The target is GTP pyrophosphokinase from Planctomycetia.

Target sequence: MSDLDAALVLVTTHFRGVRDKSGAPYVLHCLRAMMGVQSLDAKIVAVMHDLVEDTSVTMDDLRQQGFSESVLTAVELVTHHPTDSYEDYVARIKANPIAREVKLADLRDNTDPRRVLLREGCEGRDTVRIQKYLLSHQFLTDEIDEPSYRRRMKALPTI

Starting minibinder sequence: SVNFETLSLDDLRIFLLFIFKKAGDKEAVEEIEEAETIDELIEVLAKHIAKHKNMDDFMEEFFNQ

Predicted complex (target, then binder):
């Protein structure tokens, strides 16, 4: 079965015409995340990591497509829902090797200074978002422990 | 560069050429070679990817080089 083929069809279909905050095609973020991970299952999850979060695609749609349970579990873990605290979401990701690898690639891409902007008029929000991402990366790589991560996330300004 | 892979225009073109040449898709290859922007390359990918059943094998081959 050509699972990475199916993932690319879904991503190119559902992100057609969608732009990131810098104005670049959103599919490019998905492809960079895919290239930032090693195993085939991680690549499948990485390229799809925003489908359920940002499009009308549901976890049931992905199950009907026939993705493995390993892939489905990781996609669900990397999907953040607004009612879930970001700290709880990242903490659950850490326990799953595929989800952790994918989230680290996502966080690296979202903090890359070659592409990430402090947008004029949005500098406060962009700065808080970058801090959130860097703290989450430090936690996922064990540079800070969970109590320190949660304390420092709580201390971030509300914007 | 060292810790960051960017998917520049040239990088995206190389990747797309590899997989569509392996697939034997001469139309996609021609459009990829003619594309002048990342947007154009993404449109070529979107247009042609669904035509093929074996692109996973070619992508996996690319990643294992």
């Amino acid at each position: 079965m050509s699972d990475l083929d199916a993932a690319l069809v879904l991503v190119t279909t559902h992100f057609r015409g969608v732009r990131d905050k810098s104005g670049a095609p959103y599919v490019l973020h998905c492809l960079r995340a895919m290239m930032g991970v090693q195993s085939l299952d991680a690549k499948i999850v990485a390229v799809m990591h925003d489908l359920v979060e940002d499009t009308s695609v549901t976890m049931d749609d992905l199950r009907q497509q026939g993705f493995s349970e390993s892939v489905l579990t990781a996609v669900e873990l990397v999907t953040h829902h607004p009612t879930d605290s970001y700290e709880d979401y990242v903490a659950r990701i850490k326990a799953n090797p595929i989800a952790r690898e994918v989230k680290l690639a996502d966080l690296r891409d979202n903090t890359d200074p070659r592409r990430v902007l402090l947008r004029e008029g949005c500098e406060g929000r962009d700065t808080v978002r970058i801090q959130k991402y860097l703290l989450s990366h430090q936690f996922l790589t064990d540079e800070i422990d969970e109590p320190s991560y949660r304390r420092r996330m709580k201390a971030l300004p509300t914007i | 560069s060292v810790n960051f892979e960017t998917l520049s225009l040239d990088d995206l073109r190389i990747f797309l050429l590899f997989i569509f040449k392996k697939a034997g898709d001469k139309e996609a290859v021609e459009e990829i070679e003619e594309a002048e922007t990342i947007d154009e390359l993404i449109e070529v990918l979107a247009k042609h990817i669904a035509k093929h059943k074996n692109m996973d094998d070619f992508m996996e081959e690319f990643f294992n080089q």

All structures and outcomes described here are computational predictions about the interface, not measurements.

The binder mutant L45->Y/E60->V scores below the starting design, which remains the parent. It enlarges a side chain in helix 3 and removes a charge from helix 4, but neither design can be placed reliably on the target, so contacts cannot explain the difference.

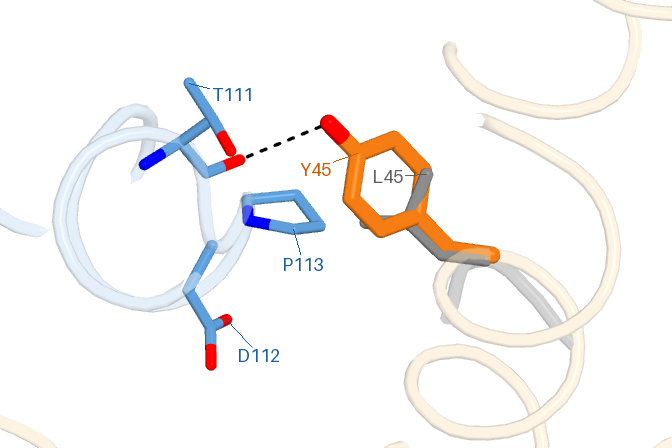
L45->Y near target T111, D112 and P113, with the old binder overlaid on the new pose, the old side chain in gray, the new one in orange and target residues in blue. The close-ups each come from a single predicted structure, whose polar contacts are dashed; the discussion ignores those that don't recur across predictions.

With F4->W, predicted affinity is essentially unchanged, and the substitution is not kept. A larger aromatic ring in the binder's N-terminal loop leaves the binding mode as uncertain as before.

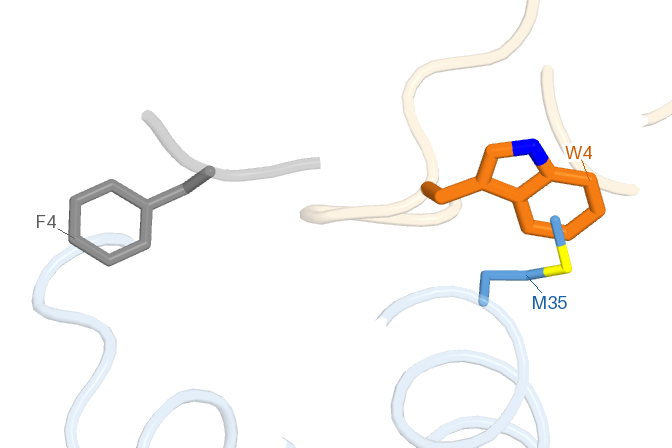
F4->W beside target M35, with the old binder overlaid on the new pose.

Predicted affinity is lower for F4->N/L45->F/D56->L than for the parent. The loop gains a polar amide, helix 3 gains a ring and helix 4 trades an acid for a hydrophobic side chain. There is still no dependable model of the complex, and the loss cannot be assigned to any one substitution.

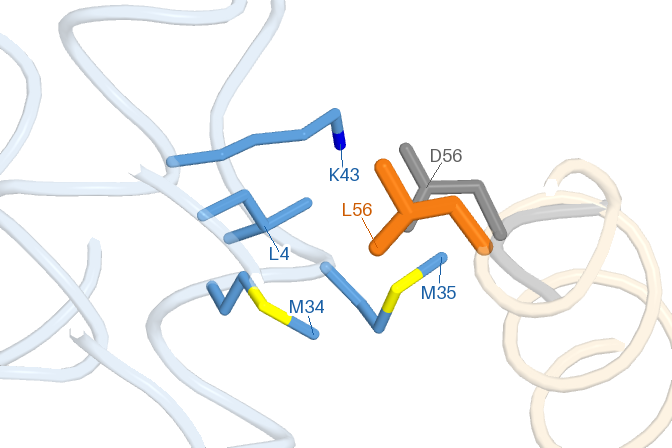
D56->L near target L4, M34, M35 and K43, with the old binder overlaid on the new pose.

The single mutant M59->F scores far above the starting design and becomes the parent. The binder now adopts a well-defined position, with F59 of helix 4 resting against target L4, D5 and L8. Phenylalanine is broader and more rigid than methionine, and it probably covers these leucines well enough to anchor the helix.

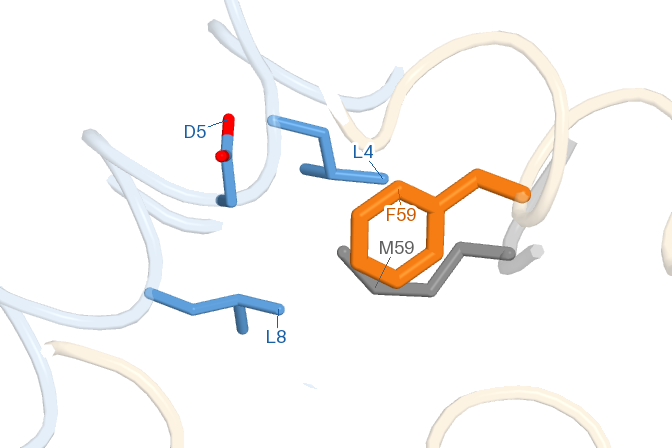
M59->F with target L4, D5 and L8.

On this new parent, A46->L gives a much lower predicted affinity. Binder A46, in helix 3, lies against target T12. Leucine keeps that contact and also reaches target R16, but binder A50, one turn along, separates from target V9. The helices may sit too close here for a larger side chain, so that the added contact costs the fit nearby.

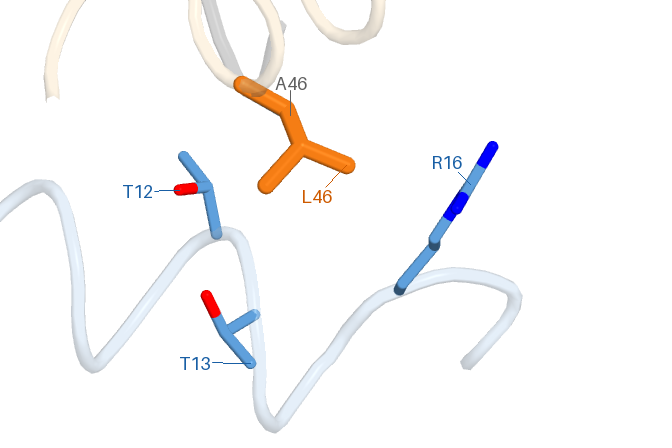
A46->L with target T12, T13 and R16.

L12->F/E43->Q/A46->H scores far below the parent and no longer has a defined position on the target. In the parent, binder L12 grazes target L31, E43 forms a salt bridge with target R16, and A46 meets target T12. Glutamine lacks the charge for that bridge, and histidine may crowd position 46 as leucine appears to, although the three effects cannot be separated.

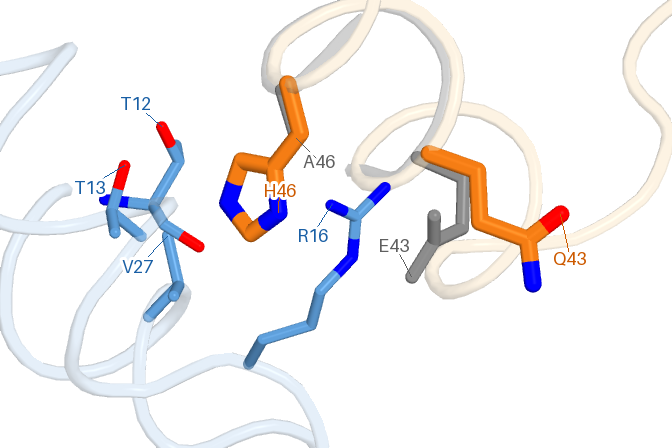
A46->H and E43->Q near target T12, T13, R16 and V27, with the mutant overlaid on the parent's pose.

For I38->V/K53->R/F63->Y, predicted affinity is far lower. Binder V38 still meets target L28, and R53, like the lysine, only brushes target D5. In helix 4, Y63 retains the phenylalanine's contacts with target M35 and K43 but loses target L4. Binder A50 and E60 also part from target V9 and L40, respectively. The added hydroxyl may suit this largely nonpolar site poorly, though it is not tested alone.

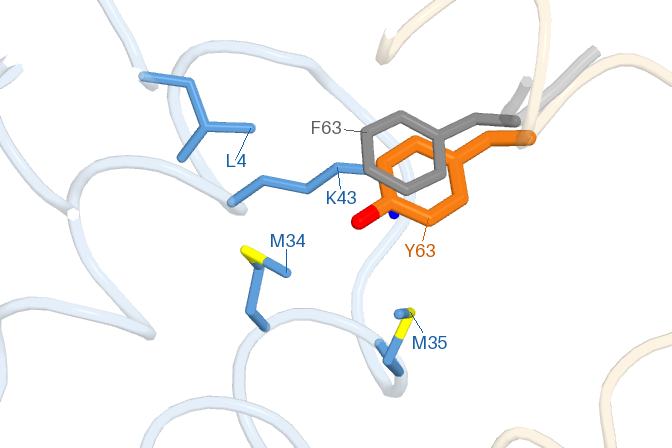
F63->Y with target L4, M34, M35 and K43.

The mutant L7->F/L45->H/E60->I falls far below the parent, and its placement becomes unreliable. The parent's loop residue L7 nestles among target L28, L31, R32 and M35, while its L45 lies against target T12 and its E60 against target L40. A ring could be too bulky for the L7 site, or histidine too polar at position 45, but there are no trustworthy new contacts to decide the matter.

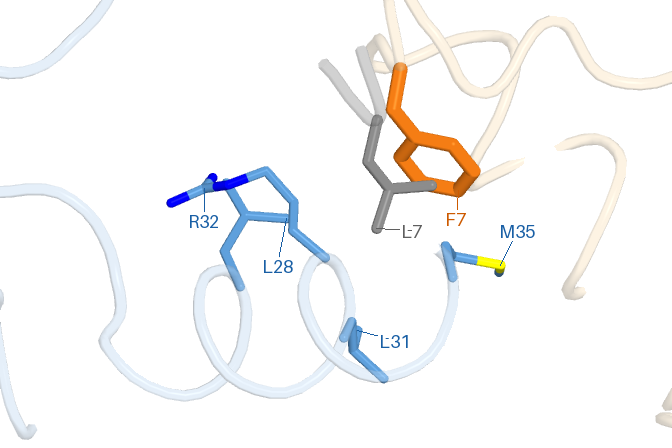
L7->F among target L28, L31, R32 and M35, with the mutant overlaid on the parent's pose.

F59->I lowers predicted affinity sharply, so phenylalanine stays. Isoleucine reaches target L4 but gives up the ring's contacts with target D5 and L8. Binder D56 gains a hydrogen bond to target S2 and a contact with target L4, and escapes the like charge of target D3, yet binder I49 and A50 lose target D5 and V9. Since methionine also fares much worse than phenylalanine, position 59 seems to need the ring's size and shape as well as hydrophobicity.

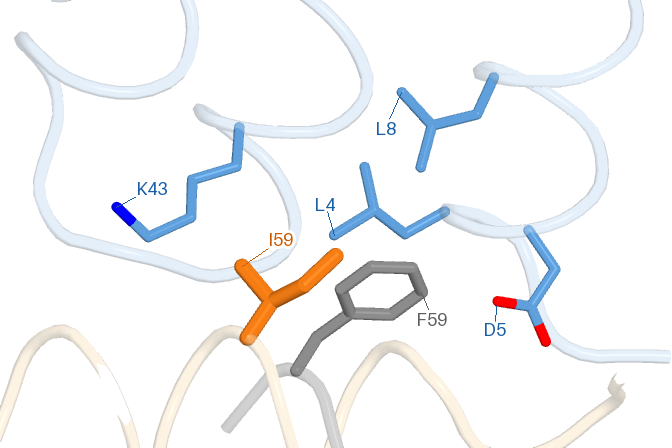
F59->I with target L4, D5, L8 and K43.

Predicted affinity is higher with F4->P/F58->I, and both substitutions are carried forward. Binder P4 lies against target M35 as the phenylalanine does, and position 58 has no persistent target contact with either side chain. The new interaction is a backbone hydrogen bond between binder E5 and target R115. Proline may stiffen the loop in a shape that favors this bond, although I58 could contribute through the binder's own packing.

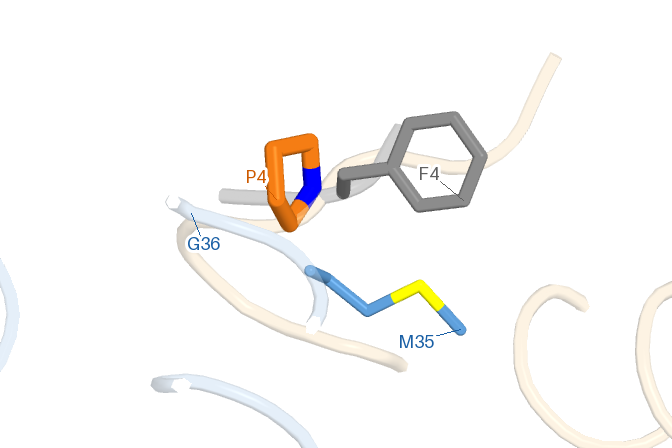
F4->P with target M35 and G36.

E5->F/K53->P/M55->F scores below this new parent. Binder F5 keeps the backbone bond to target R115 but cannot reproduce the glutamate's salt bridge with target R114, a plausible source of the loss. P53 only skims target M1 and D5, and F55 preserves the methionine's backbone bond and packing with target D5. Elsewhere, binder A50 loses target V9, while binder D56 moves away from target D3 and exchanges its hydrogen bond to the target L4 backbone for one to target S2.

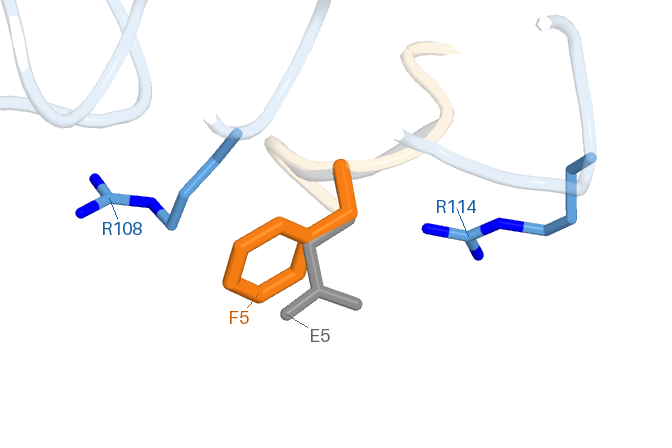
E5->F with target R108 and R114.

A much lower predicted affinity follows from E5->Q/A46->P/F63->I, which has no well-defined binding mode. Glutamine removes the charge that pairs with target R114, proline is liable to distort helix 3 opposite target T12, and isoleucine replaces the ring lying against target L4, M35 and K43. Any or all of these could be responsible.

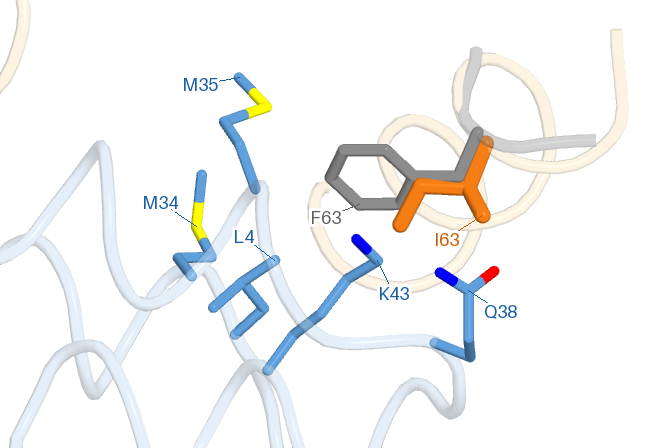
F63->I near target L4, M34, M35, Q38 and K43, with the mutant overlaid on the parent's pose.

The single substitution L12->A scores far below the parent. Binder L12, in helix 1, makes only glancing contact with target L31. Alanine loses this, and binder A50 leaves target V9. These small changes hardly explain so large a drop, and the leucine may instead help hold the binder's helices together.

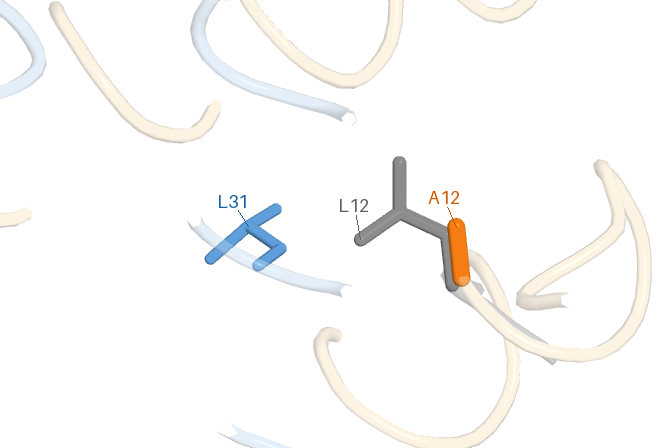
L12->A beside target L31.

N54->G scores about level with the parent and is not adopted. This binder loop residue hydrogen bonds to target D5 through the backbone, and glycine does the same, which suggests that the side chain matters little.

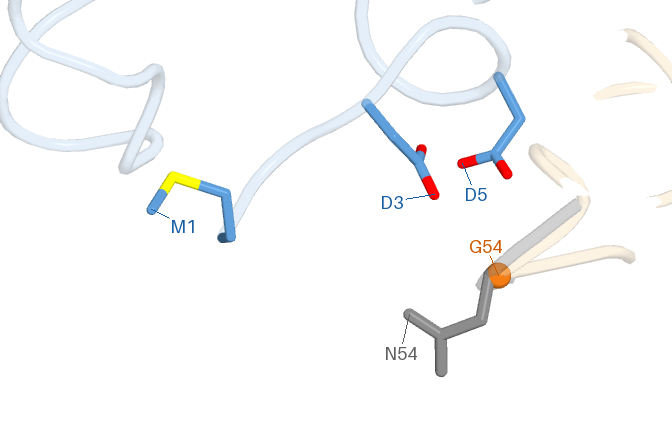
N54->G with target M1, D3 and D5.

Predicted affinity is far lower for E5->F/F63->Q. Binder F5 settles against target M35, abandoning both the salt bridge to target R114 and the backbone bond to target R115. Q63 hydrogen bonds to target Q38 and K43 and still lies along K43, but loses target L4 and M35. Binder I42 and A50 also leave target P25 and V9, and binder M55 loses its backbone bond to target D5. The new hydrogen bonds apparently cannot offset such widespread losses.

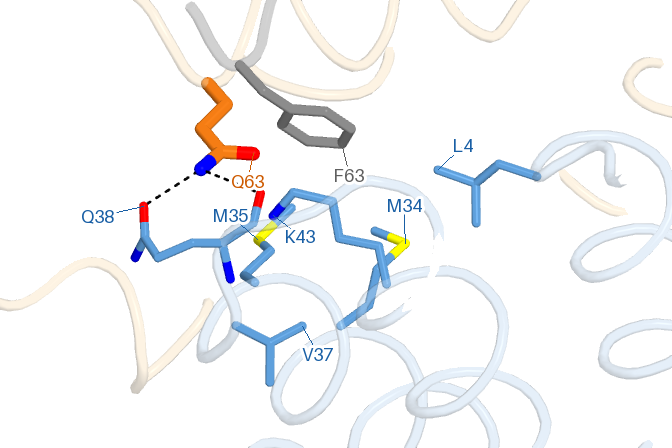
F63->Q with target L4, M34, M35, V37, Q38 and K43.

The mutant P4->M/E5->H/D56->L scores far below the parent. Binder M4 maintains the contact with target M35, but H5 only grazes target R32, D109, D112 and R114, without the glutamate's salt bridge or backbone bond. L56, lying against target S2 and L40, removes a negative charge near target D3 and D5 but forfeits the hydrogen bond to the target L4 backbone. Binder I49 also loses target D5. The missing polar interactions may outweigh any relief from repulsion.

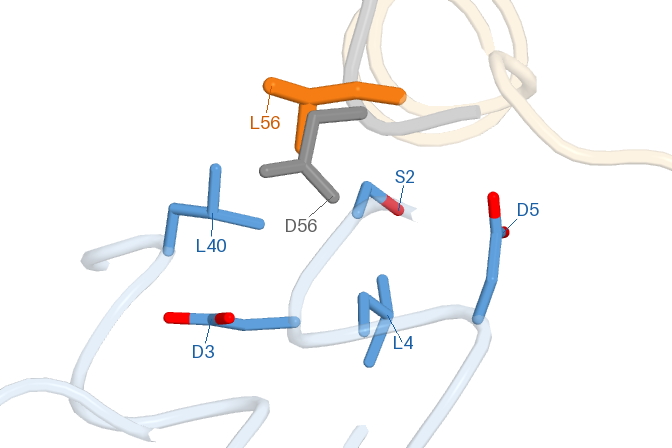
D56->L with target S2, D3, L4, D5 and L40.

With K53->H/N54->G/D56->N, predicted affinity is higher, and all three substitutions are kept. Binder H53 remains at the fringe of target D5, and G54 preserves the backbone bond to it. N56 sheds the charge near target D3 and D5, retains the contact with target L40 and the bond to the target L4 backbone, and adds a bond to the backbone of target S2. Unlike leucine, the amide can relieve repulsion while still hydrogen bonding. It is the likeliest source of the gain, since N54->G alone changes little, but a contribution from H53 cannot be excluded.

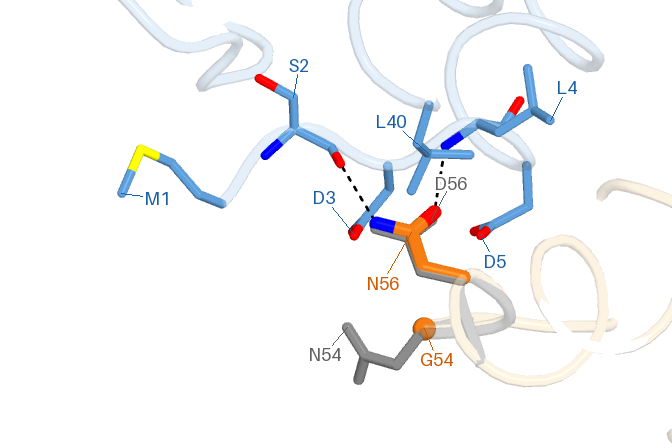
D56->N and N54->G with target M1, S2, D3, L4, D5 and L40.

The best design of the series carries F4->P/K53->H/N54->G/D56->N/F58->I/M59->F. Its interface is modelled with confidence, and its predicted affinity is far higher than that of the starting design.

Final sequence: SVNPETLSLDDLRIFLLFIFKKAGDKEAVEEIEEAETIDELIEVLAKHIAKHHGMNDIFEEFFNQ

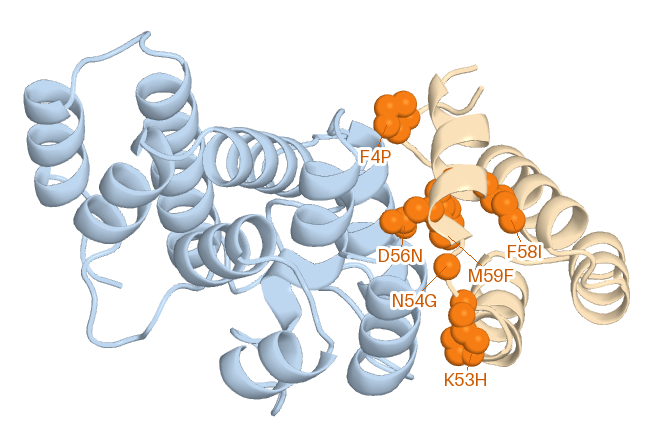
The final complex, with the target in pale blue, the binder in pale orange and side chains that differ from the start as orange spheres.

The predictions favor a binder that covers the target's hydrophobic helical surface with closely fitted side chains. The clearest preference is for phenylalanine at binder position 59, against target L4, D5 and L8, over either methionine or isoleucine. Single substitutions also favor a small alanine at position 46, opposite target T12, and leucine at position 12, probably for internal support. Binder F63, against target L4, M35 and K43, and binder L7, among target L28, L31, R32 and M35, appear worth preserving, as does binder L45, although that evidence comes only from combined substitutions.

Around this core, the favored designs complement the target's charges. Binder E5, D39 and E43 pair with target R114, R19 and R16, respectively, though none of these bridges is tested alone. Near the acidic target D3 and D5, the best design places a neutral, hydrogen-bonding asparagine at position 56, while backbone bonds link binder G54 and M55 to target D5, and binder E5, following P4, to target R115. The predictions argue against bulk or proline at position 46 and against trimming positions 12 or 59. More tentatively, they disfavor removing the acid at position 5 or trading the nonpolar contacts of F63 for hydrogen bonds.